Q: The target is a YdeI/OmpD-associated family protein from a Euryarchaeota archaeon.

Target sequence: MPELSEFVEPEALILALRAGRAKSWWDSAEASYRHGVLQWIAEAKRAGTKDKRITTVVDHCIRGEKIPNR

Starting minibinder: GSDDEEEQEDEEFIRYLKALIKIFKRLAKQAYRNGDPETSYDYAQAARIFRKMLRAFKKDYKRYKKEKAKAKKSKKKKKKGRKHKA

Backbone model:
């Protein structure tokens, strides 16, 4: 079988959050917000779109901000 | 959207990633000068992560364009007329 991720959070997102020093902010956000964001990233069909969404989330987390309308 | 709009958006994202990488490299240098090597290592790692993403995104972008051009050439050869999806 292809490898299956049992984690909801993509590895690239987690690594970038830690390196950007925003992981604790992300972890302290409401579970409903995190769930909605992760669904939004997962909904991307094209790998490039997924990359855009991950980068947007990290950029906002570094500034201590939620993504609008998510 | 048009093919021009998506290409412009992808090229804008490439520029954005390049700028983001530069910002993290600058932050890493600043943190090192300020005597905070742990923060410096983290920001340098962030730059490496986004550089890896930039390389992968460029490959995906080039593959996507090649596949679009190949499909367009195939449709022209067949001349079946255009289908609209409303």
């Amino acid at each position: 079988m292809p490898e299956l991720s049992e984690f909801v959070e993509p590895e690239a997102l987690i690594l970038a959050l830690r390196a950007g020093r925003a992981k604790s902010w992300w972890d302290s956000a409401e579970a409903s917000y995190r769930h909605g964001v992760l669904q939004w990233i997962a909904e991307a069909k094209r790998a490039g779109t997924k990359d855009k969404r991950i980068t947007t989330v990290v950029d906002h987390c570094i500034r201590g901000e939620k993504i609008p309308n998510r | 959207g048009s093919d021009d709009e998506e290409e412009q958006e992808d090229e804008e994202f490439i520029r954005y990633l390049k700028a983001l990488i530069k910002i993290f490299k600058r932050l890493a240098k600043q943190a090192y000068r300020n005597g905070d090597p742990e923060t410096s290592y983290d920001y340098a790692q962030a730059a490496r992560i986004f550089r890896k993403m930039l390389r992968a995104f460029k490959k995906d972008y080039k593959r996507y364009k090649k596949e679009k051009a190949k499909a367009k050439k195939s449709k022209k050869k067949k001349k079946k007329g255009r289908k609209h999806k409303a």

A: All structures and shifts in binding here are computer predictions, not measurements.

Q: What does D42W do in the binder?

A: It ranks far worse. Binder D42, in the second helix, lies against target A19 and R21 and forms a salt bridge with that arginine. With tryptophan, no reliable bound arrangement emerges. Losing the negative charge and adding a bulky ring could both contribute.

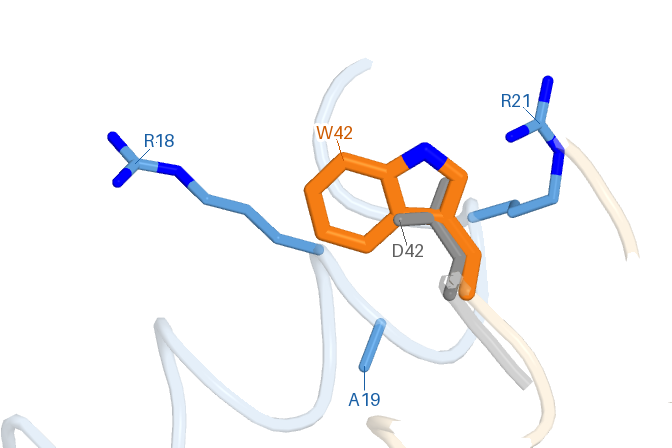
D42W overlaid on the earlier pose near target R18, A19 and R21, with the old side chain gray, the new one orange and target residues blue. In every panel, a dashed line is a polar contact in that particular model; a bond that most other predictions lack is treated as absent in the text.

Q: What about D42E, I49L and R63E together?

A: The combination ranks worse. Glutamate keeps the charge at binder position 42 but is longer, and it loses the bridge to target R21, only grazing A19. Binder L49 meets target A12 and L15, whereas isoleucine met L15 and A16. Position 63 has no lasting contact either way. Binder F24, Y43 and F50 also shed contacts, though Y43 gains target A19. The broken bridge is a plausible cause, but it is not isolated.

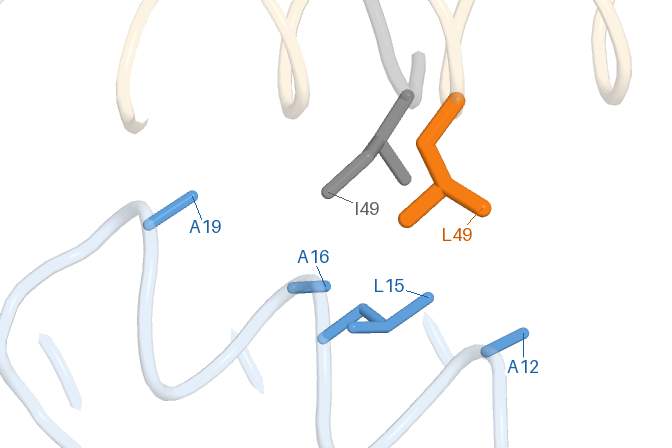
I49L beside target A12, L15, A16 and A19.

Q: How do D10Y and Y43W fare?

A: They rank far worse, and the complex cannot be modelled with confidence. Binder D10, in the first helix, forms salt bridges with target R46 and K52, which tyrosine cannot replace. Binder Y43 rests against target G20 and R21, where tryptophan may be too large. Either change could be responsible.

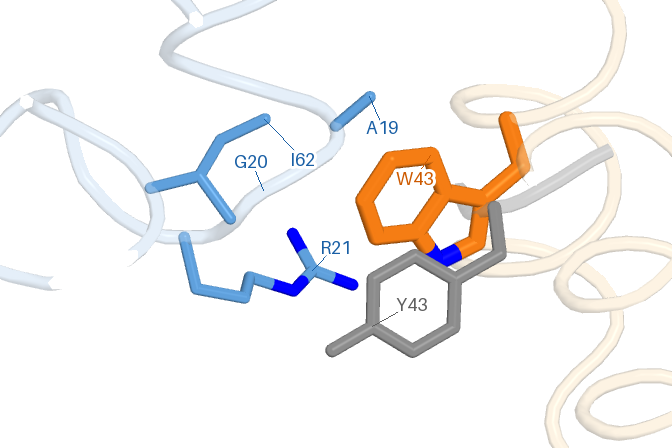
Y43W with target A19, G20, R21 and I62.

Q: And L20S with D60E?

A: This pair ranks far worse, with no dependable placement on the target. Binder L20 only brushes target T55, but a small polar serine might weaken the packing between the binder's helices. Binder D60 pairs with target R46, and a longer acid might fit that spot poorly. The round cannot separate these possibilities.

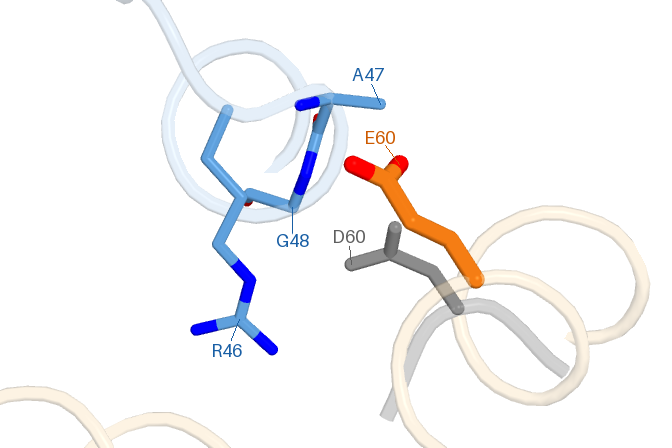
D60E overlaid on the earlier pose near target R46, A47 and G48.

Q: What comes of A46G?

A: It ranks better and becomes the baseline. Binder A46 sits against target A19, which glycine hardly reaches. Binder F24 gains contact with target G20, while D42 stops packing against target R21 but keeps the salt bridge. Glycine usually costs a helix some stability, yet removing the methyl group may let the surfaces settle together more comfortably.

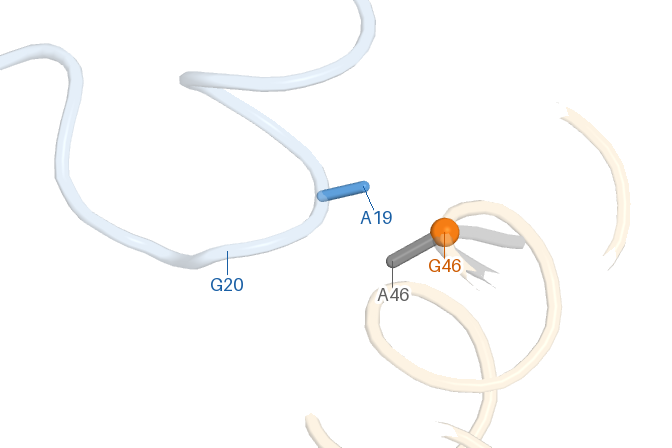
A46G opposite target A19 and G20.

Q: What happens with F57Q, K68A and K75G?

A: The design ranks far worse. The ring of binder F57 covers target G48 and K52, and glutamine only skims them. Binder F50 also loses target A16, and Y64 loses target R46. Positions 68 and 75 have no stable contacts before or after, so the missing ring is the likeliest cause, though effects on the helix remain possible.

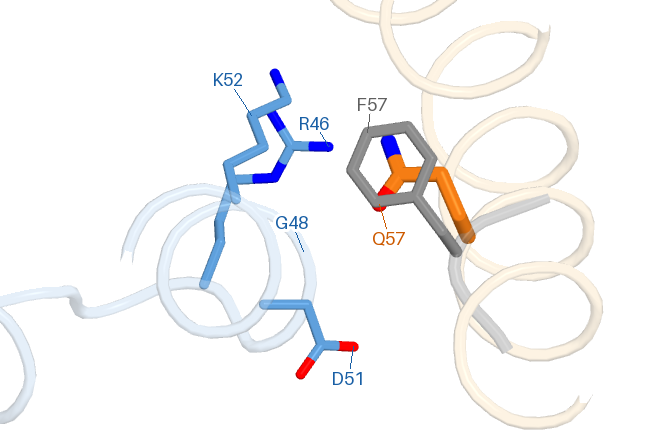
F57Q among target R46, G48, D51 and K52.

Q: What does I49V do?

A: Valine ranks worse. Binder I49 spans target L15 and A16, while valine, a carbon shorter, keeps only L15. Binder Y16 also loses its hydrogen bond to target D59, and F24 leaves target G20. Isoleucine seems to fill this nonpolar patch better.

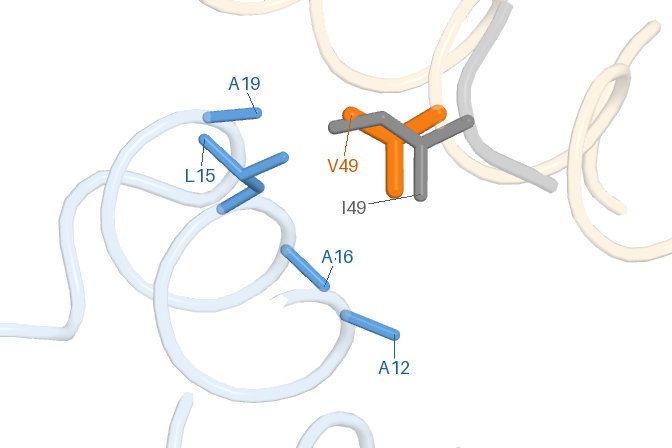
I49V facing target A12, L15, A16 and A19.

Q: How about D10Q, F13Y and F57A?

A: Together they rank worse. Neutral Q10 gives up the bridges to target R46 and K52, and A57 no longer reaches the target. Binder F13 lay against target D51, K52 and T55. Tyrosine loses D51 but adds hydrogen bonds to T55 and the K52 backbone. Binder D60 and Y64 also let go of target R46, and F50 of target A16. Any benefit from the hydroxyl is apparently outweighed.

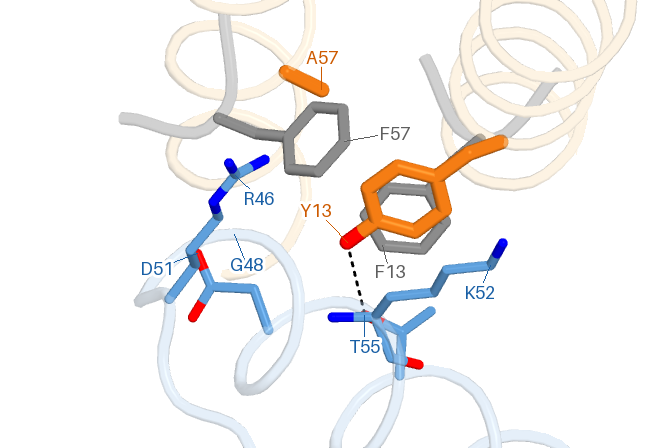
F13Y and F57A with target R46, G48, D51, K52 and T55.

Q: What about T39V and K52R in the binder?

A: They rank better, and both join A46G in the baseline. Position 39 lies against target R21 before and after. Valine swaps threonine's hydroxyl for a methyl, which may suit the hydrocarbon stretch of the arginine. The binder's own residue 52 makes no sustained contact as lysine or arginine. With contacts unchanged, neither change can be given the credit.

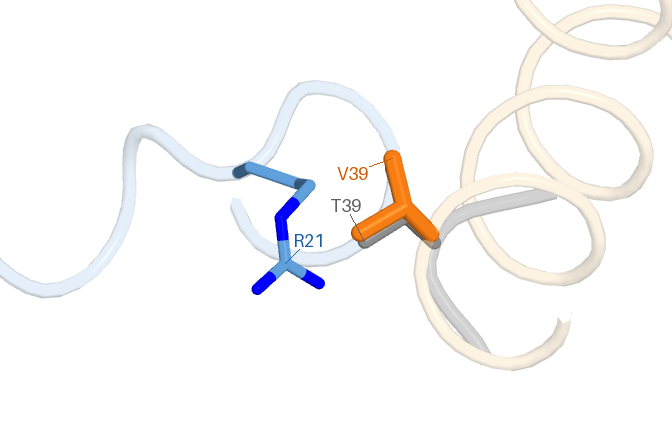
T39V next to target R21.

Q: Where do D10E, F24L and F50L land?

A: They rank far worse. Binder E10 keeps the bridge to target K52 but loses R46. Binder L24 retains target I62 but loses G20. Binder F50 lay across target A16, T55 and V58, whereas leucine just grazes A16. Binder D42 also comes off target A19. Each change preserves charge or nonpolar character, yet each loses contact, suggesting that shape matters too.

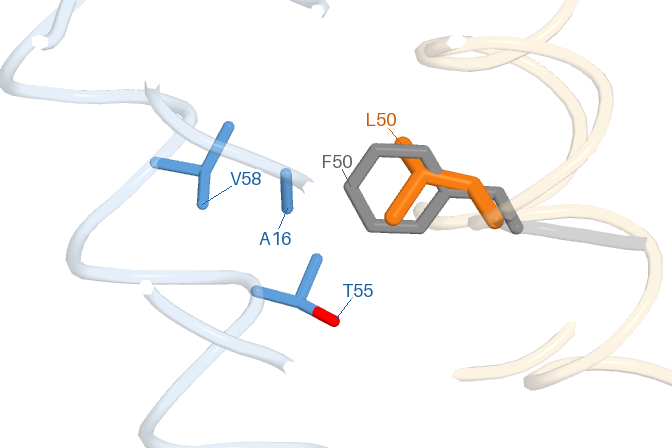
F50L near target A16, T55 and V58.

Q: And I49L with F57Q?

A: That variant ranks far worse. Binder L49 keeps target L15 and A16 and adds A12, but Q57 loses target K52 and scarcely meets G48. Other contacts shift: binder F24 and M53 gain some, while Y16, D42 and Y43 lose some. The result resembles the earlier F57Q round, which points toward the lost ring without clearing leucine.

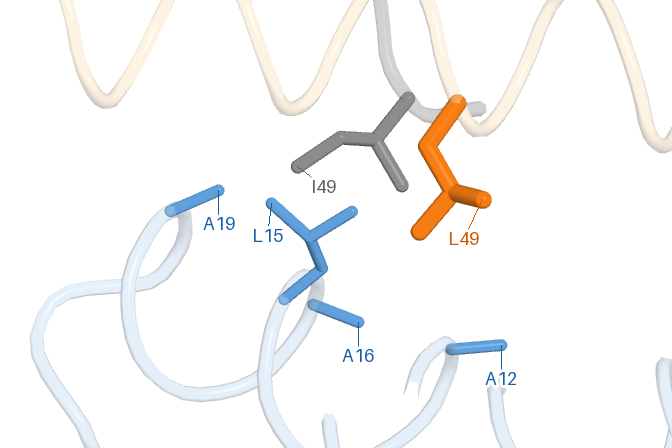
I49L alongside target A12, L15, A16 and A19.

Q: What do E7I, F50Y and H84K do?

A: The trio ranks better, and all three enter the baseline. Positions 7 and 84 have no regular target contact before or after. Binder Y50 keeps an aromatic ring against target T55 but loses A16 and V58. Binder M53 gains target T55, while Y16 loses its hold on target T55 and D59, and Y43 leaves target G20. Binder R63 also ends up near target R46, a like charge. These contacts do not explain the gain, and no single change can claim it.

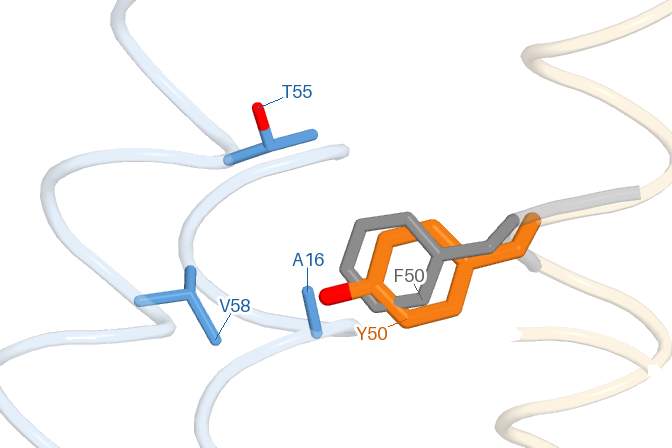
F50Y with target A16, T55 and V58.

Q: What about K83L?

A: It ranks about the same, so the baseline stays. Neither lysine nor leucine engages the target from this spot near the binder's C-terminus, which probably explains the indifference.

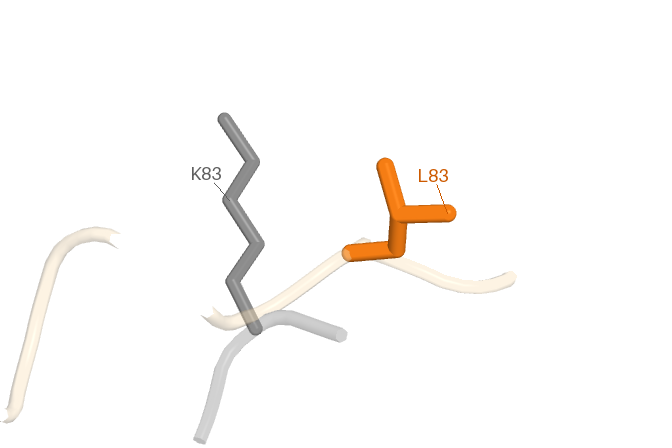
K83L, with the old binder overlaid on the new pose and no target residue close enough to draw.

Q: How does D10W fare?

A: It ranks far worse and yields no trustworthy bound structure. Here the change at binder position 10 stands alone: an acid bridging target R46 and K52 gives way to a large uncharged ring. That supports a need for aspartate, although bulk may hurt as well as lost charge.

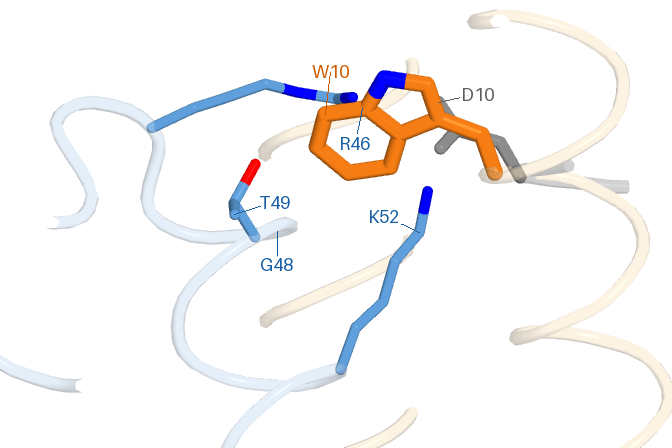
D10W overlaid on the earlier pose near target R46, G48, T49 and K52.

Q: And D10L, Y16R and D42E?

A: These rank far worse, leaving the binder's placement unresolved. Leucine cannot form the bridges from binder D10 to target R46 and K52. D42E lengthens the acid that pairs with target R21, and Y16R replaces a ring only lightly touching target T55 and D59. Disturbing both acidic sites may be the problem, but their shares are unknown.

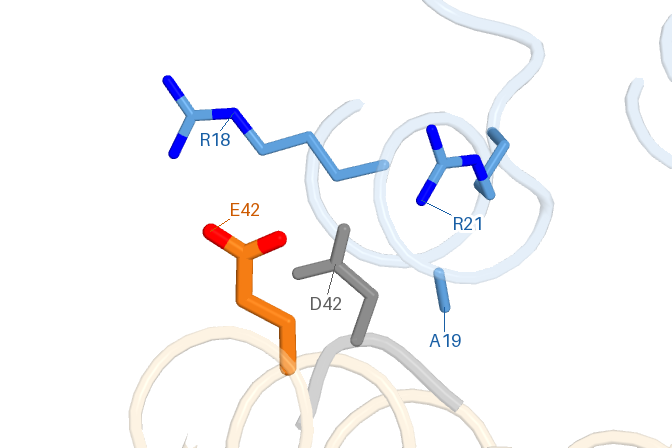
D42E near target R18, A19 and R21.

Q: What happens with Q45E, F57S and K85L?

A: The result ranks worse. Binder Q45 has a faint contact with target A19, which glutamate loses, and position 85 engages nothing either way. Serine replaces the packing of binder F57 against target G48 and K52 with glancing contacts at G48 and D51. Binder F24 gains target A19, but that apparently does not make up for the missing ring.

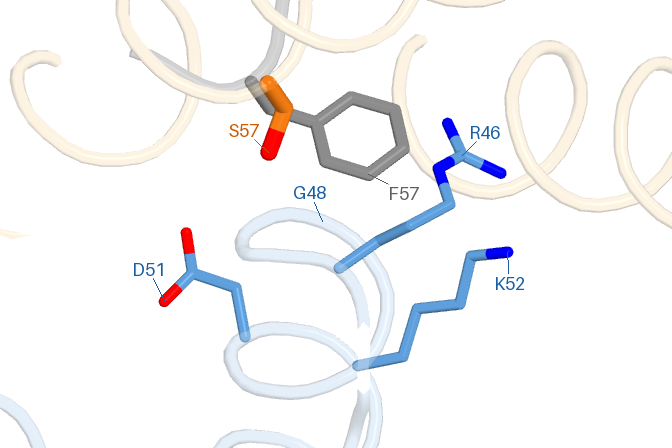
F57S among target R46, G48, D51 and K52.

Q: How about D10I and F24L?

A: They rank far worse, and no convincing complex is predicted. Isoleucine removes the binder's charge facing target R46 and K52, while leucine replaces the ring resting on target G20. The outcome fits the other D10 replacements, though F24L may add to it.

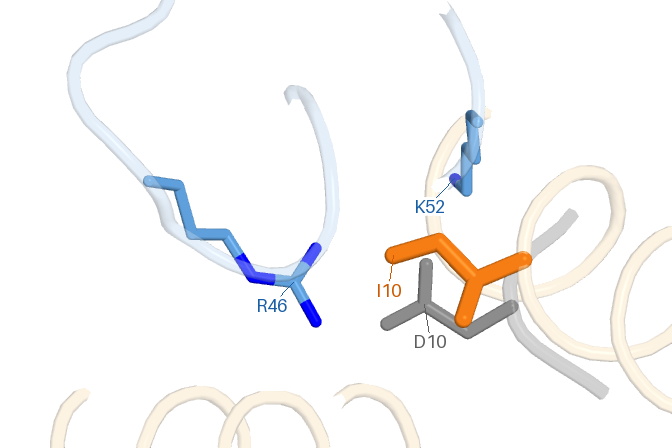
D10I overlaid on the earlier pose near target R46 and K52.

Q: What do E9S and G81A do?

A: The ranking is essentially level, and neither is kept. Binder E9 only brushes target K52, while serine forms a hydrogen bond with it. Position 81 has no lasting contact in either form. A new hydrogen bond need not improve predicted binding, perhaps because it comes at the price of a negative charge near the lysine.

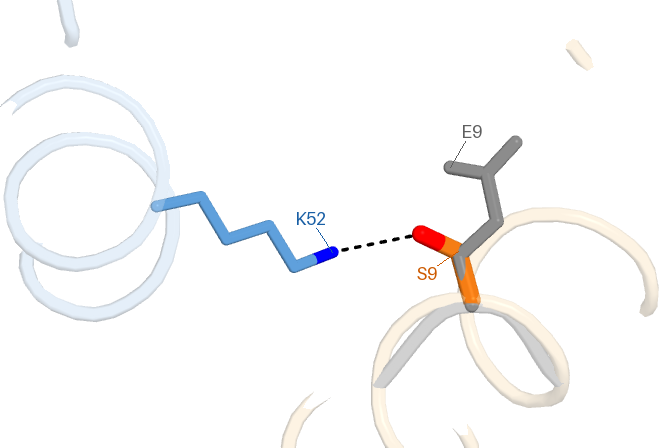
E9S beside target K52.

Q: And I23L, Y64F and S74G?

A: They rank about even, leaving the baseline in place. Binder F64 lies against target R46 as tyrosine did, suggesting that the hydroxyl is dispensable. Positions 23 and 74 have no steady partner before or after. Binder R63 is no longer close to target R46, without any evident net gain.

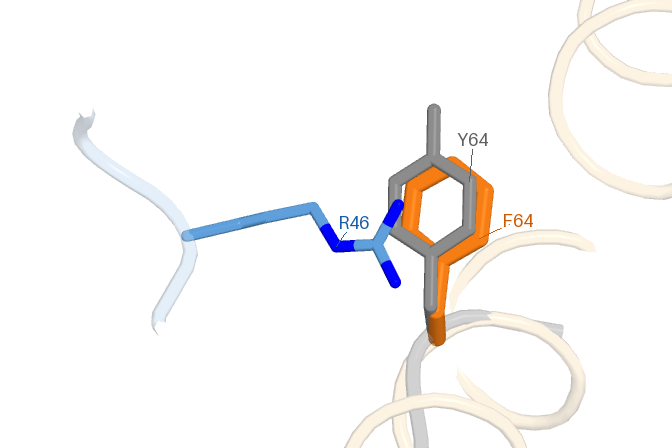
Y64F against target R46.

Q: Which design is best overall?

A: The baseline carrying E7I, T39V, A46G, F50Y, K52R and H84K ranks far better than the start, and its interface is predicted with confidence.

Final sequence: GSDDEEIQEDEEFIRYLKALIKIFKRLAKQAYRNGDPEVSYDYAQGARIYRRMLRAFKKDYKRYKKEKAKAKKSKKKKKKGRKKKA

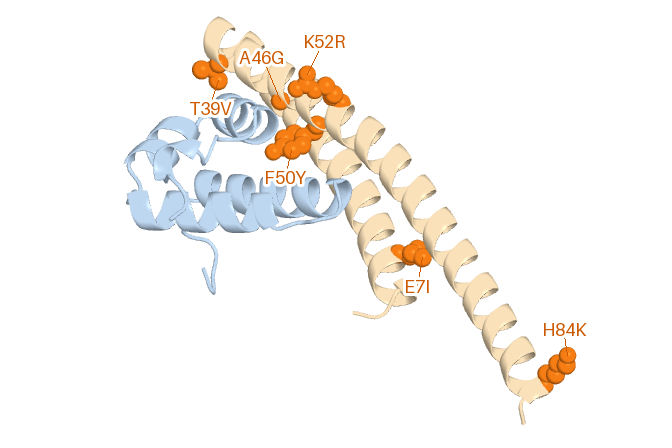
The final complex, with the target pale blue, the binder pale orange and side chains that differ from the start as orange spheres.

Q: What does this target want from a binder?

A: The predictions favor acids facing its basic residues: binder D10 at target R46 and K52, D42 at target R21, and D60 at target R46, where the untested E6 also pairs. Aspartate looks preferable, since every design with glutamate at binder position 10, 42 or 60 ranks lower, although each carries other changes.

They also favor broad packing, with binder F57 over target G48 and K52, F13 and M53 around target D51 and T55, and F24 at target G20. Position 50 accommodates phenylalanine or tyrosine near target T55, as does position 64 against target R46. Binder I49 suits the patch at target L15, glycine beats alanine at binder position 46 opposite target A19, and binder V39 and Y43 lie along target R21 in the best design.

The changes to avoid are tryptophan at binder position 10 or 42, shortening I49 and, on evidence from combined changes, any other replacement of D10 or loss of the rings at 24, 50 and 57.